# Design review: a minibinder against gamma-glutamylcyclotransferase

The target is a bacterial gamma-glutamylcyclotransferase.

Target sequence: MKHPKVWTFFYGSYINLNVLHQVDLVPEHYEVARLNGFDIQIRPLANLVRSDQHCVYGIVATATHDELKRLYAHAEHVLGGVYLPEAVLTVTPDRAIRPALCYISPSMNTKPAANDYIDRIVGPARKFGFPTWYIDRLERFRP

Starting binder design, 85 residues: LIRMISELEEDARSLPEEEGQRRLAAILARLKEVSPELHAEFRTRLIWALDYFFEKRARGNEEEAELARKDFKEVMEQLREALRQ

Here is the predicted structure of the unmutated complex.
Amino acid sequence: MKHPKVWTFFYGSYINLNVLHQVDLVPEHYEVARLNGFDIQIRPLANLVRSDQHCVYGIVATATHDELKRLYAHAEHVLGGVYLPEAVLTVTPDRAIRPALCYISPSMNTKPAANDYIDRIVGPARKFGFPTWYIDRLERFRP
Amino acid sequence: LIRMISELEEDARSLPEEEGQRRLAAILARLKEVSPELHAEFRTRLIWALDYFFEKRARGNEEEAELARKDFKEVMEQLREALRQ
Repeated sequence: MKHPKVWTFFYGSYINLNVLHQVDLVPEHYEVARLNGFDIQIRPLANLVRSDQHCVYGIVATATHDELKRLYAHAEHVLGGVYLPEAVLTVTPDRAIRPALCYISPSMNTKPAANDYIDRIVGPARKFGFPTWYIDRLERFRP
Repeated sequence: LIRMISELEEDARSLPEEEGQRRLAAILARLKEVSPELHAEFRTRLIWALDYFFEKRARGNEEEAELARKDFKEVMEQLREALRQ
């Protein structure tokens, strides 16, 4: 019997489906989505802050709670920061509302992002057709 | 199709949002008939670029609206170029 799956909004390096596959997370379903009311920060890793003036682009993908726990426990071990789930409403290009979990760090020690980490986000972002202004915003986080 | 694209690009700054979205939907429907491959490549890029422009225009942020308009124009030009090949 399969464990229940939930929609999860990814906005960092996990928007790359190959990266998810390499960590044994193979979504049954995924699609591009936009999350309003947040702004992306990449210092040193992708994270979100509330901002009425901004939005974030990413993917929503199905995952089990065990897959998500494993994924973000590894991030905590390697980086020392904690990502916690928050319920959000994302919007697809067809204007459908997609409720999802979104993992956000309540605190992250500010450090410059690595160039190769930014590459891992920008590459998939271009392939998914995220707007040019958003790609340019991501690029501004390069050291 | 190229004419439809150029007219929307030119008019977008002044169009009511609902009219702009209606014109984009017509462009996308026609594009799907002409080239499913180009439709797949450009659909999301066009939808989000135009949505963002209208959002910033509605908020009255002229600097961000102008940047969004330039991004939209760039996507439209890329589409026109692809259609000429």

Every structure and every effect on binding below was computed, by a structure prediction model rating the interface; nothing was measured.

## 1. p.Ile47Ala with p.Lys56His

The first candidate carried two changes in the binder's third helix. One trimmed the greasy Ile47 to a small alanine; the other replaced the long, charged Lys56 with histidine. In the starting design the model could not place either residue firmly against the target, so neither had a contact to describe.

p.Ile47Ala with p.Lys56His was predicted to weaken binding to the target, and both changes were dropped. The new side chains were no more firmly placed than the old ones, so the contacts do not explain the loss or divide it between the two.

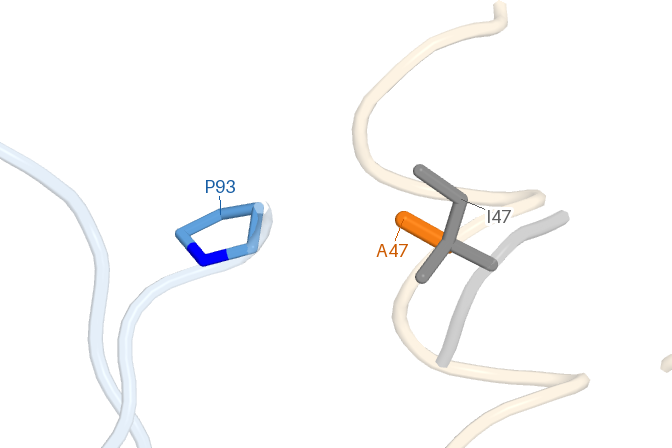
Close-up of p.Ile47Ala in the binder, with the old side chain in gray, the new one in orange and the target's Pro93 in blue. These views use one predicted model apiece and draw its polar contacts as dashes; the text follows the consensus of the predictions, so the two can differ.

## 2. p.Thr44Ile

This candidate changed one residue, also in helix 3. Thr44, small and partly polar, had no dependable placement against the target. Isoleucine is larger and wholly hydrophobic.

If I had to sum up p.Thr44Ile in a word, it would be "better", as a prediction. The change was carried forward. Ile44 now rested against the target's Val32, Pro93 and Gly129, a largely nonpolar patch. The likely reason is that a greasy side chain suits this surface better than a hydroxyl does.

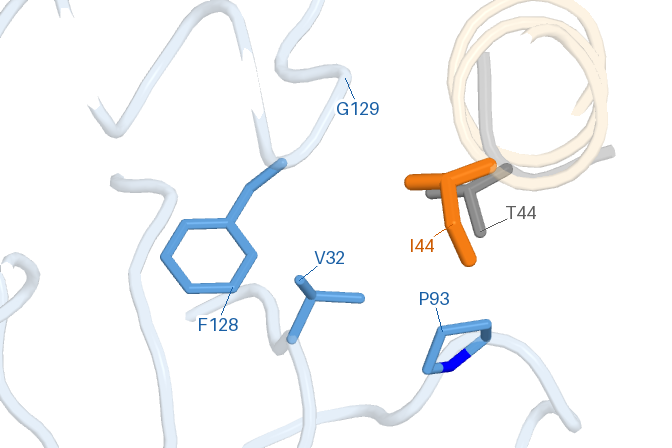
Close-up of p.Thr44Ile in the binder, with the target's Val32, Pro93, Phe128 and Gly129.

## 3. p.Glu17Arg

Glu17 sits in the binder's second helix, where it formed a salt bridge with the target's Arg95. Arginine reverses its charge.

On the matter of p.Glu17Arg, binding was predicted to be about the same, and the best design so far kept Glu17. The new Arg17 lay close to the target's Arg34, a pairing of like charges that should be unfavorable. Elsewhere, though, the binder's Glu55 picked up a salt bridge with that same Arg34, which may have offset the cost.

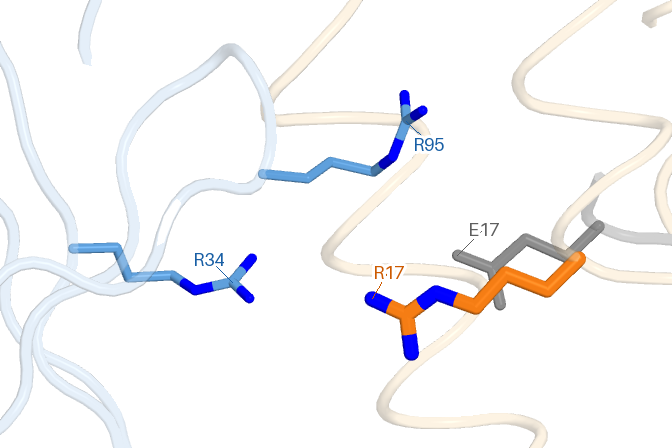
Close-up of p.Glu17Arg in the binder, with the target's Arg34 and Arg95.

## 4. p.Ile44Leu with p.Asp51Glu

Both changes were conservative and both fell in helix 3. Ile44 was touching the target's Val32, Pro93 and Gly129. Asp51 held salt bridges with two target arginines, Arg34 and Arg95. Leucine keeps the hydrophobic character of the first, and glutamate keeps the charge of the second on a longer side chain.

Against the target, the p.Ile44Leu, p.Asp51Glu variant was predicted to perform worse than the best design so far, which stayed as it was. The model no longer settled on a firm position for either residue. Similar chemistry was evidently not enough here, perhaps because side-chain shape or length matters, but the pair cannot show which change did the harm.

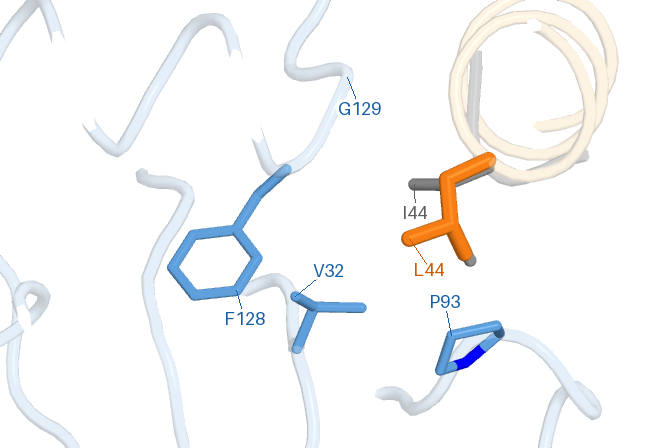
Close-up of p.Ile44Leu in the binder, with the target's Val32, Pro93, Phe128 and Gly129.

## 5. p.Arg45Thr

Arg45, next to Ile44 in helix 3, lay against the target's Gly129, in a loop. Threonine is much shorter and carries no charge.

Due to p.Arg45Thr, the interaction was predicted to be undermined, and Arg45 was kept. Thr45 had no reliable placement, and the contact with Gly129 went with it. The likely reason is the loss of arginine's long, charged side chain.

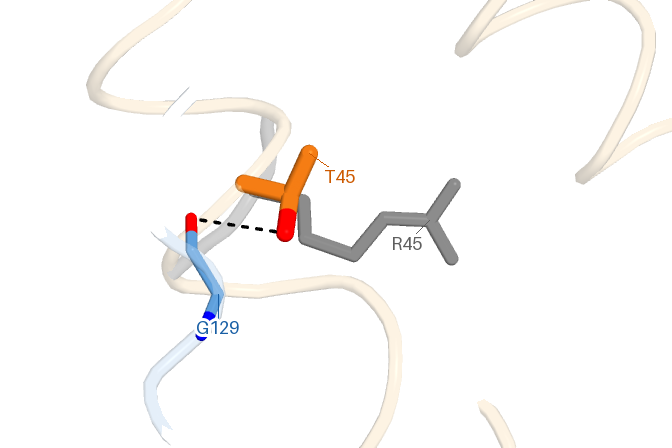
Close-up of p.Arg45Thr in the binder, with the target's Gly129.

## 6. p.Tyr52Gln

Tyr52, further along helix 3, was in contact with the target's Trp133, which lies in a helix. Glutamine is polar and has no ring.

The p.Tyr52Gln change was predicted to weaken binding to the target, so the tyrosine stayed. Gln52 could not be placed with confidence. The simplest inference is that an aromatic residue is a better partner for a tryptophan than a flexible amide.

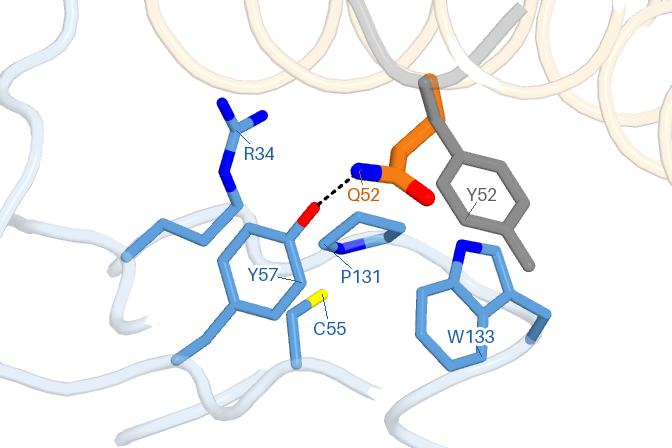
Close-up of p.Tyr52Gln in the binder, with the target's Arg34, Cys55, Tyr57, Pro131 and Trp133.

## 7. p.Leu50His with p.Glu55Asp

Two more helix 3 positions changed together. Neither Leu50 nor Glu55 had a lasting contact with the target in the best design so far. Histidine brings a polar ring to position 50; aspartate shortens the acid at position 55.

In a word, p.Leu50His with p.Glu55Asp was predicted to be "better", and both changes were carried forward. The contacts do not say why. His50 only grazed the target's Arg95, and Asp55 touched nothing steadily. Meanwhile, two salt bridges disappeared: the binder's Glu17 with Arg95, and its Asp51 with Arg34. The gain belongs to the pair.

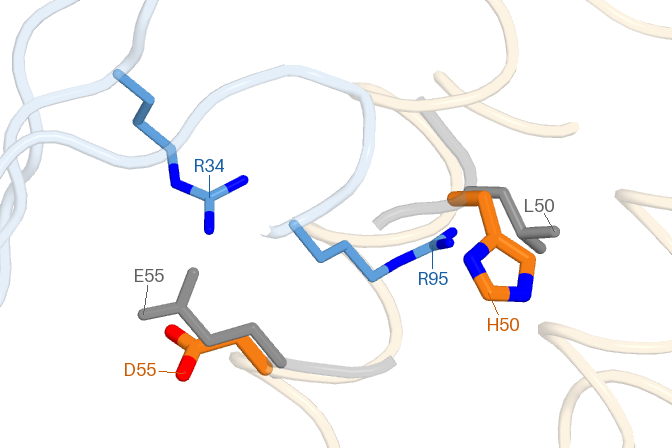
Close-up of p.Leu50His and p.Glu55Asp in the binder, with the target's Arg34 and Arg95.

## 8. p.Asn61Phe with p.Ala68Gly

Asn61 lies in the loop after helix 3, and Ala68 in helix 4. Neither had a steady contact with the target. Phenylalanine puts a large aromatic ring in the loop, while glycine removes the small side chain at 68.

On the matter of p.Asn61Phe with p.Ala68Gly, binding was predicted to improve, and both were carried forward. Phe61 now covered part of the target's Asp52 and Gln53, while Gly68 still made no steady contact. The binder's Glu64 also gained contact with the target's His54 and a salt bridge with its Arg137. The larger side chain at 61 probably helped by adding contact surface, though the pair leaves this unproven.

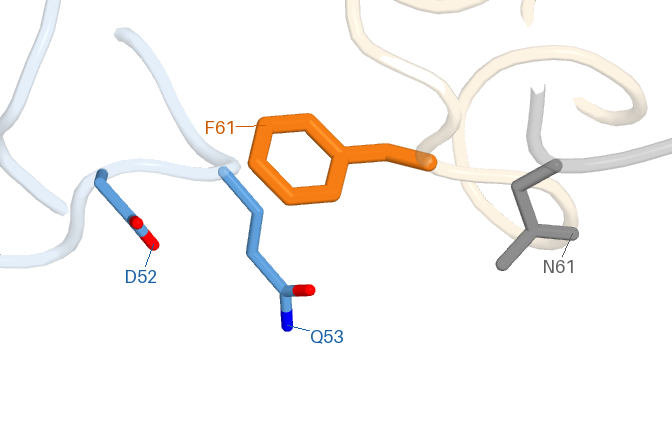
Close-up of p.Asn61Phe in the binder, with the target's Asp52 and Gln53.

## 9. p.Phe61Glu with p.Leu67Tyr

This candidate returned to the loop, swapping Phe61, which sat against the target's Asp52 and Gln53, for an acid. It also changed Leu67 in helix 4, which made only light contact with the target's Trp133 and Arg137, to tyrosine.

Against the target, the p.Phe61Glu, p.Leu67Tyr variant was predicted to perform far worse than the best design so far, and neither change was kept. Glu61 kept only a faint touch on Gln53, and Tyr67 had no steady contact. The binder's Asp71 gained hydrogen bonds to Thr132, but its Trp48 lost Arg34 and Thr92, and its Tyr52 lost Cys55. An added negative charge near the target's Asp52 may be part of the problem.

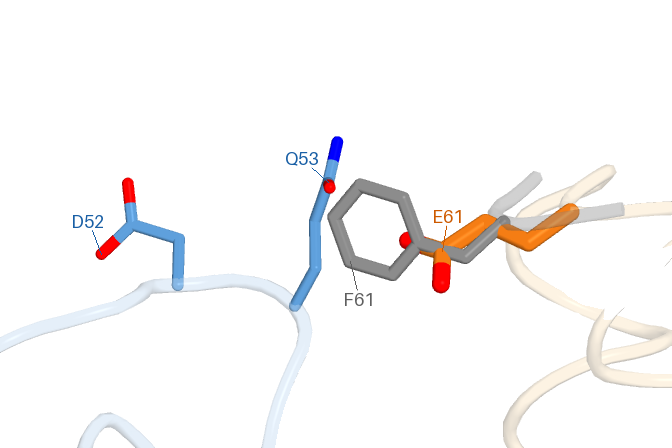
Close-up of p.Phe61Glu in the binder, with the target's Asp52 and Gln53.

## 10. p.Lys56Gln with p.Asp71Glu

Lys56, near the end of helix 3, made a hydrogen bond to the backbone of the target's Gln53. Asp71, in helix 4, lay against the target's Trp133. Glutamine removes a charge; glutamate keeps one and adds length.

Due to p.Lys56Gln with p.Asp71Glu, the interaction was predicted to be essentially undisturbed, so the changes were not adopted. Gln56 kept the hydrogen bond. Glu71 reached Pro131, Thr132 and Trp133 and hydrogen-bonded to Thr132, while the binder's Asp55 and Leu67 gained contacts with Arg34 and Trp133. More contacts brought no predicted gain, and they do not show why.

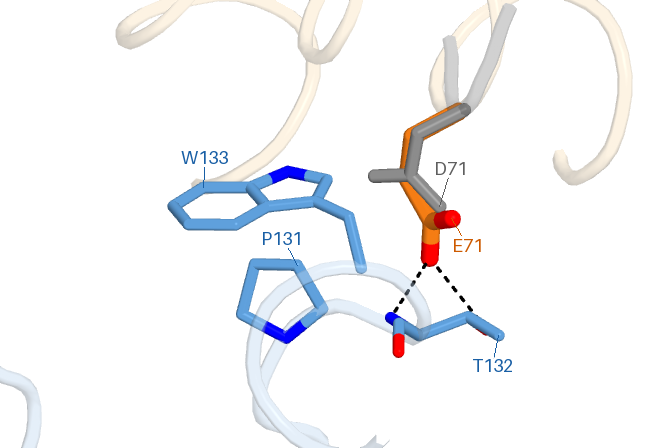
Close-up of p.Asp71Glu in the binder, with the target's Pro131, Thr132 and Trp133.

## 11. p.Arg45Phe

Arg45 still lay against the target's Gly129. This time the replacement was large and aromatic.

The p.Arg45Phe change was predicted to weaken binding to the target by a wide margin, and arginine stayed. Phe45 had no confident placement. Since a small polar residue and a bulky aromatic one both failed here, arginine's charge, which neither keeps, is the likelier requirement.

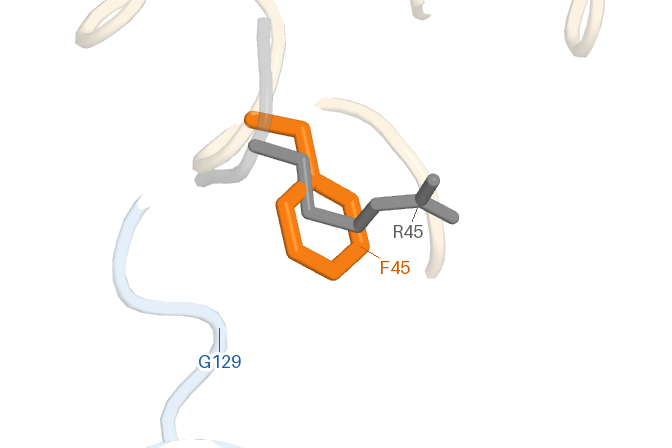
Close-up of p.Arg45Phe in the binder, with the target's Gly129.

## 12. p.Gln21Asp with p.Asp51Glu

Gln21, in helix 2, touched the target's Arg95, and Asp51 formed a salt bridge with the same arginine. The first change adds an acid near Arg95; the second lengthens the acid already there.

In a word, p.Gln21Asp with p.Asp51Glu was predicted to be "worse", and by a large margin. Neither was kept. Asp21 did form a salt bridge with Arg95, but Glu51 paired with Arg34 instead. The binder's Glu64 also lost its contact with His54, while Asp71 gained a hydrogen bond to the backbone of Thr132. Salt bridges were still present, so these contacts do not account for so large a drop.

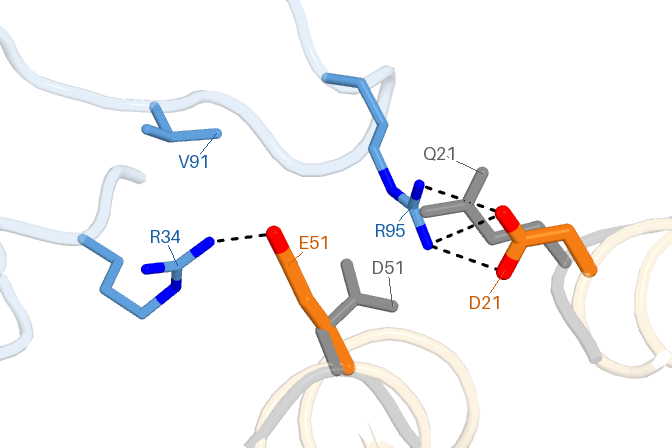
Close-up of p.Gln21Asp and p.Asp51Glu in the binder, with the target's Arg34, Val91 and Arg95.

## 13. p.Ala40Glu

Ala40, in helix 3, had no steady contact with the target. Glutamate is longer and negatively charged.

On the matter of p.Ala40Glu, binding was predicted to be practically unaffected, and alanine was retained. Glu40 found no steady partner either, which fits a position away from the interface.

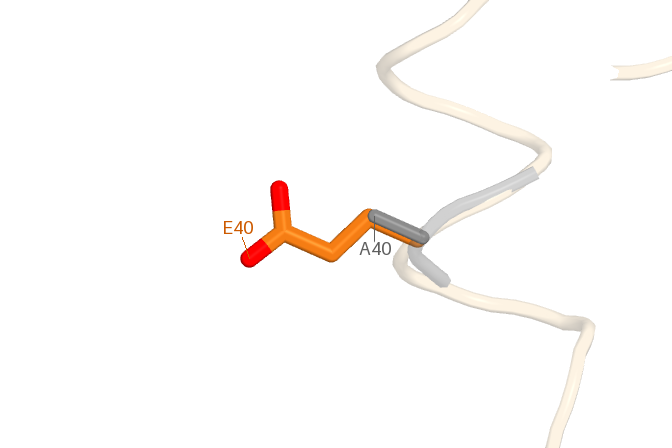
Close-up of p.Ala40Glu in the binder, with no target residue near enough to be drawn.

## 14. p.Glu74Gln

Glu74, in helix 4, also lacked a steady contact with the target. Glutamine is close in size but uncharged.

Against the target, the p.Glu74Gln variant was predicted to perform on par with the best design so far, which kept its glutamate. Gln74 made no steady contact, so the charge at this position seems to matter little.

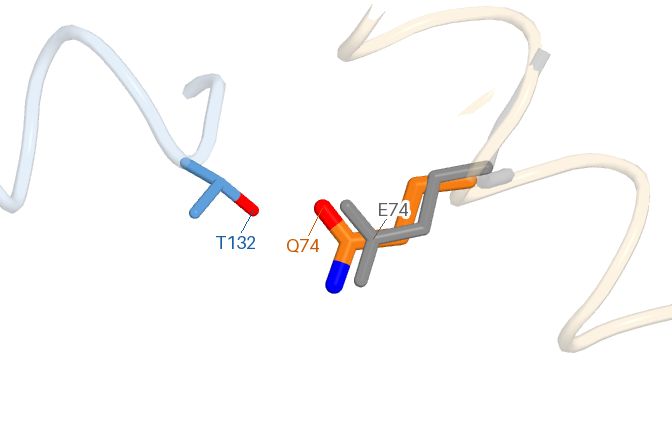
Close-up of p.Glu74Gln in the binder, with the target's Thr132.

## 15. p.Ile47Phe with p.Glu64Asp

By now Ile47 was firmly placed against the target's Pro93. Glu64 touched His54 and held a salt bridge with Arg137. The changes enlarged the first side chain and shortened the second.

Due to p.Ile47Phe with p.Glu64Asp, the interaction was predicted to be severely undermined, and both were rejected. Phe47 still met Pro93, but Asp64 shifted to Gln53, giving up His54 and Arg137. The binder's Arg43 also lost its salt bridge with Asp94. The shorter acid may simply not reach Arg137, though the bulkier residue at 47 could be equally to blame.

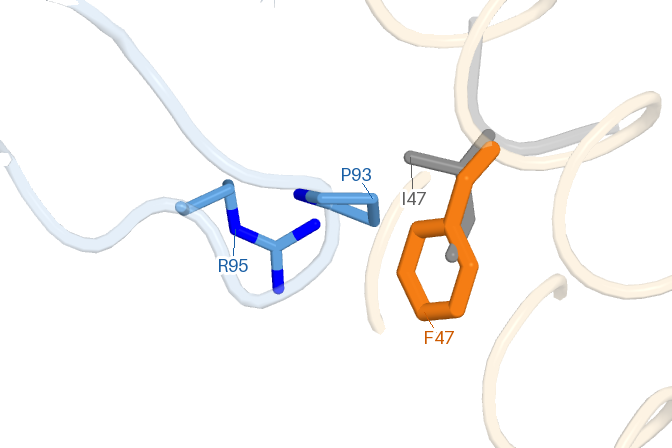
Close-up of p.Ile47Phe in the binder, with the target's Pro93 and Arg95.

## 16. p.Pro16Ser with p.His50Asn

Pro16, in the loop before helix 2, had no steady contact with the target, and His50 made only a slight one with Arg95. Serine and asparagine are both small and polar.

The p.Pro16Ser, p.His50Asn pair was predicted to weaken binding to the target, so neither was adopted. Neither new residue made a steady contact. The binder's Asp71 gained Pro131 and a hydrogen bond to the backbone of Thr132, while Glu64 lost His54. Nothing here separates the two changes.

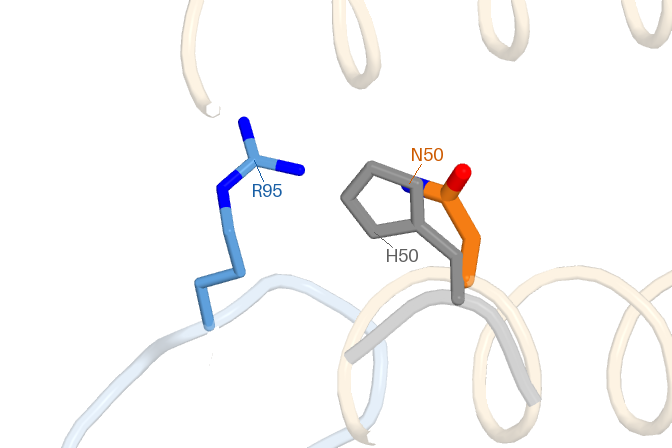
Close-up of p.His50Asn in the binder, with the target's Arg95.

## 17. p.Ile47Leu

Here position 47 changed alone. Ile47 lay against the target's Pro93, and leucine has the same size and greasiness but branches differently.

In a word, p.Ile47Leu was predicted to be "worse", and by far; isoleucine stayed. Leu47 still met Pro93, and the binder's Glu17 even regained its salt bridge with Arg95, though Glu64 lost His54. With size and polarity matched, side-chain shape is the plausible culprit, but the contacts do not explain the scale of the loss.

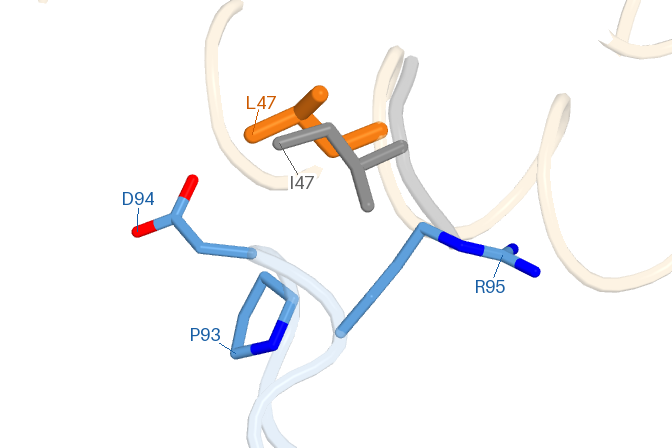
Close-up of p.Ile47Leu in the binder, with the target's Pro93, Asp94 and Arg95.

## 18. p.His50Asn with p.Arg80Ile

The asparagine at position 50 returned with a new partner. His50 brushed Arg95, while Arg80, in helix 4, had no steady contact with the target. Isoleucine replaces its charge with a hydrophobic surface.

On the matter of p.His50Asn with p.Arg80Ile, binding was predicted to suffer badly, and both were left out. Neither new residue made steady contact. The binder's Asp51 lost its salt bridge with Arg95, and Glu64 lost His54; gains by Leu67 at Trp133 and Asp71 at Pro131 did not make up for this. The lost charge pairing may have contributed, but its cause is unclear.

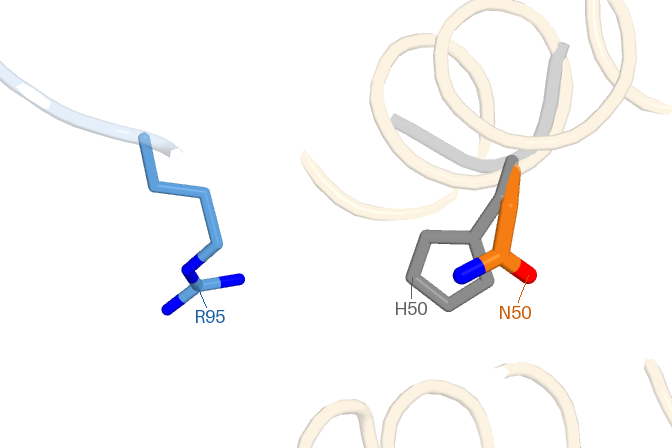
Close-up of p.His50Asn in the binder, with the target's Arg95.

## 19. p.Trp48Ile with p.Asp71Tyr

Trp48, in helix 3, touched seven target residues: Val32, Ala33, Arg34, Tyr57, Thr92, Pro93 and Pro131. Asp71, in helix 4, lay against Trp133. The changes put a smaller aliphatic residue at 48 and an uncharged aromatic at 71.

Against the target, the p.Trp48Ile, p.Asp71Tyr variant was predicted to perform far worse than the best design so far, which kept both original residues. Neither replacement could be placed with confidence. Isoleucine is too small to replace all of tryptophan's contact surface, a likely cause, although the change at 71 came with it.

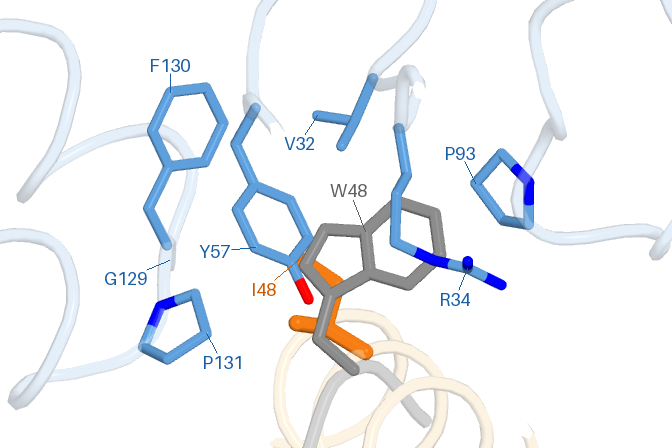
Close-up of p.Trp48Ile in the binder, with the target's Val32, Arg34, Tyr57, Pro93, Gly129, Phe130 and Pro131.

## The overall best design

The best design overall is the one from candidate 8, combining p.Thr44Ile, p.Leu50His, p.Glu55Asp, p.Asn61Phe and p.Ala68Gly. It is predicted to bind far better than the starting design, with a confidently modelled interface.

Final design: LIRMISELEEDARSLPEEEGQRRLAAILARLKEVSPELHAEFRIRLIWAHDYFFDKRARGFEEEAELGRKDFKEVMEQLREALRQ

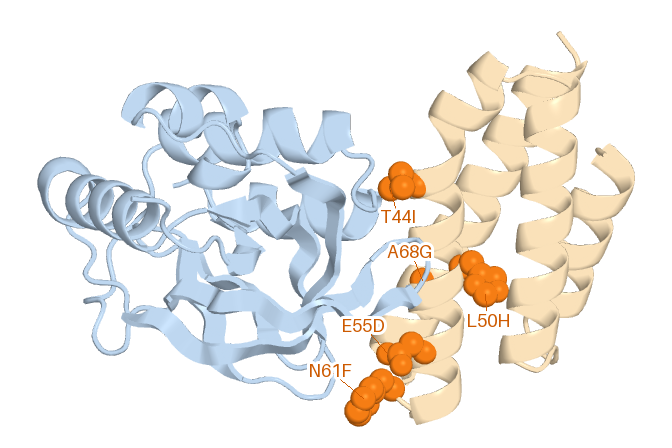
The whole final complex, with the target in pale blue, the binder in pale orange and the side chains that differ from the start as orange spheres.

## What this target wants from a binder

The predictions favor a third helix that presents a hydrophobic face to the target, with charged residues around it. Trp48 is its broadest contact, and a large aromatic looks worth keeping there, though its one replacement was tested alongside another change. Ile44 suits the patch around Val32, Pro93 and Gly129; the gain over threonine was isolated, the loss with leucine was not. Position 47 favors isoleucine: leucine alone was predicted to be far worse, and alanine and phenylalanine fared poorly in pairs. Tyr52 should stay aromatic to meet Trp133.

Arg45 should stay arginine, since threonine and phenylalanine each failed alone. The target's Arg34, Arg95 and Arg137 invite acids, but placement matters. Asp51 appears preferable to glutamate, which lost twice, each time in a pair. Glu64 appears preferable to aspartate, on the evidence of one pair. At 71, either acid was tolerated, while tyrosine appeared only in a failed pair.

In the loop, the predictions favor phenylalanine at 61 and caution against an acid beside Asp52, again from paired changes. Histidine at 50 came with a gain and asparagine with two losses, never alone, so that preference is tentative. Positions 40 and 74 tolerated the changes tried. Above all, a new contact or salt bridge is not a gain in itself: several candidates added them and were still predicted to bind no better, or much worse.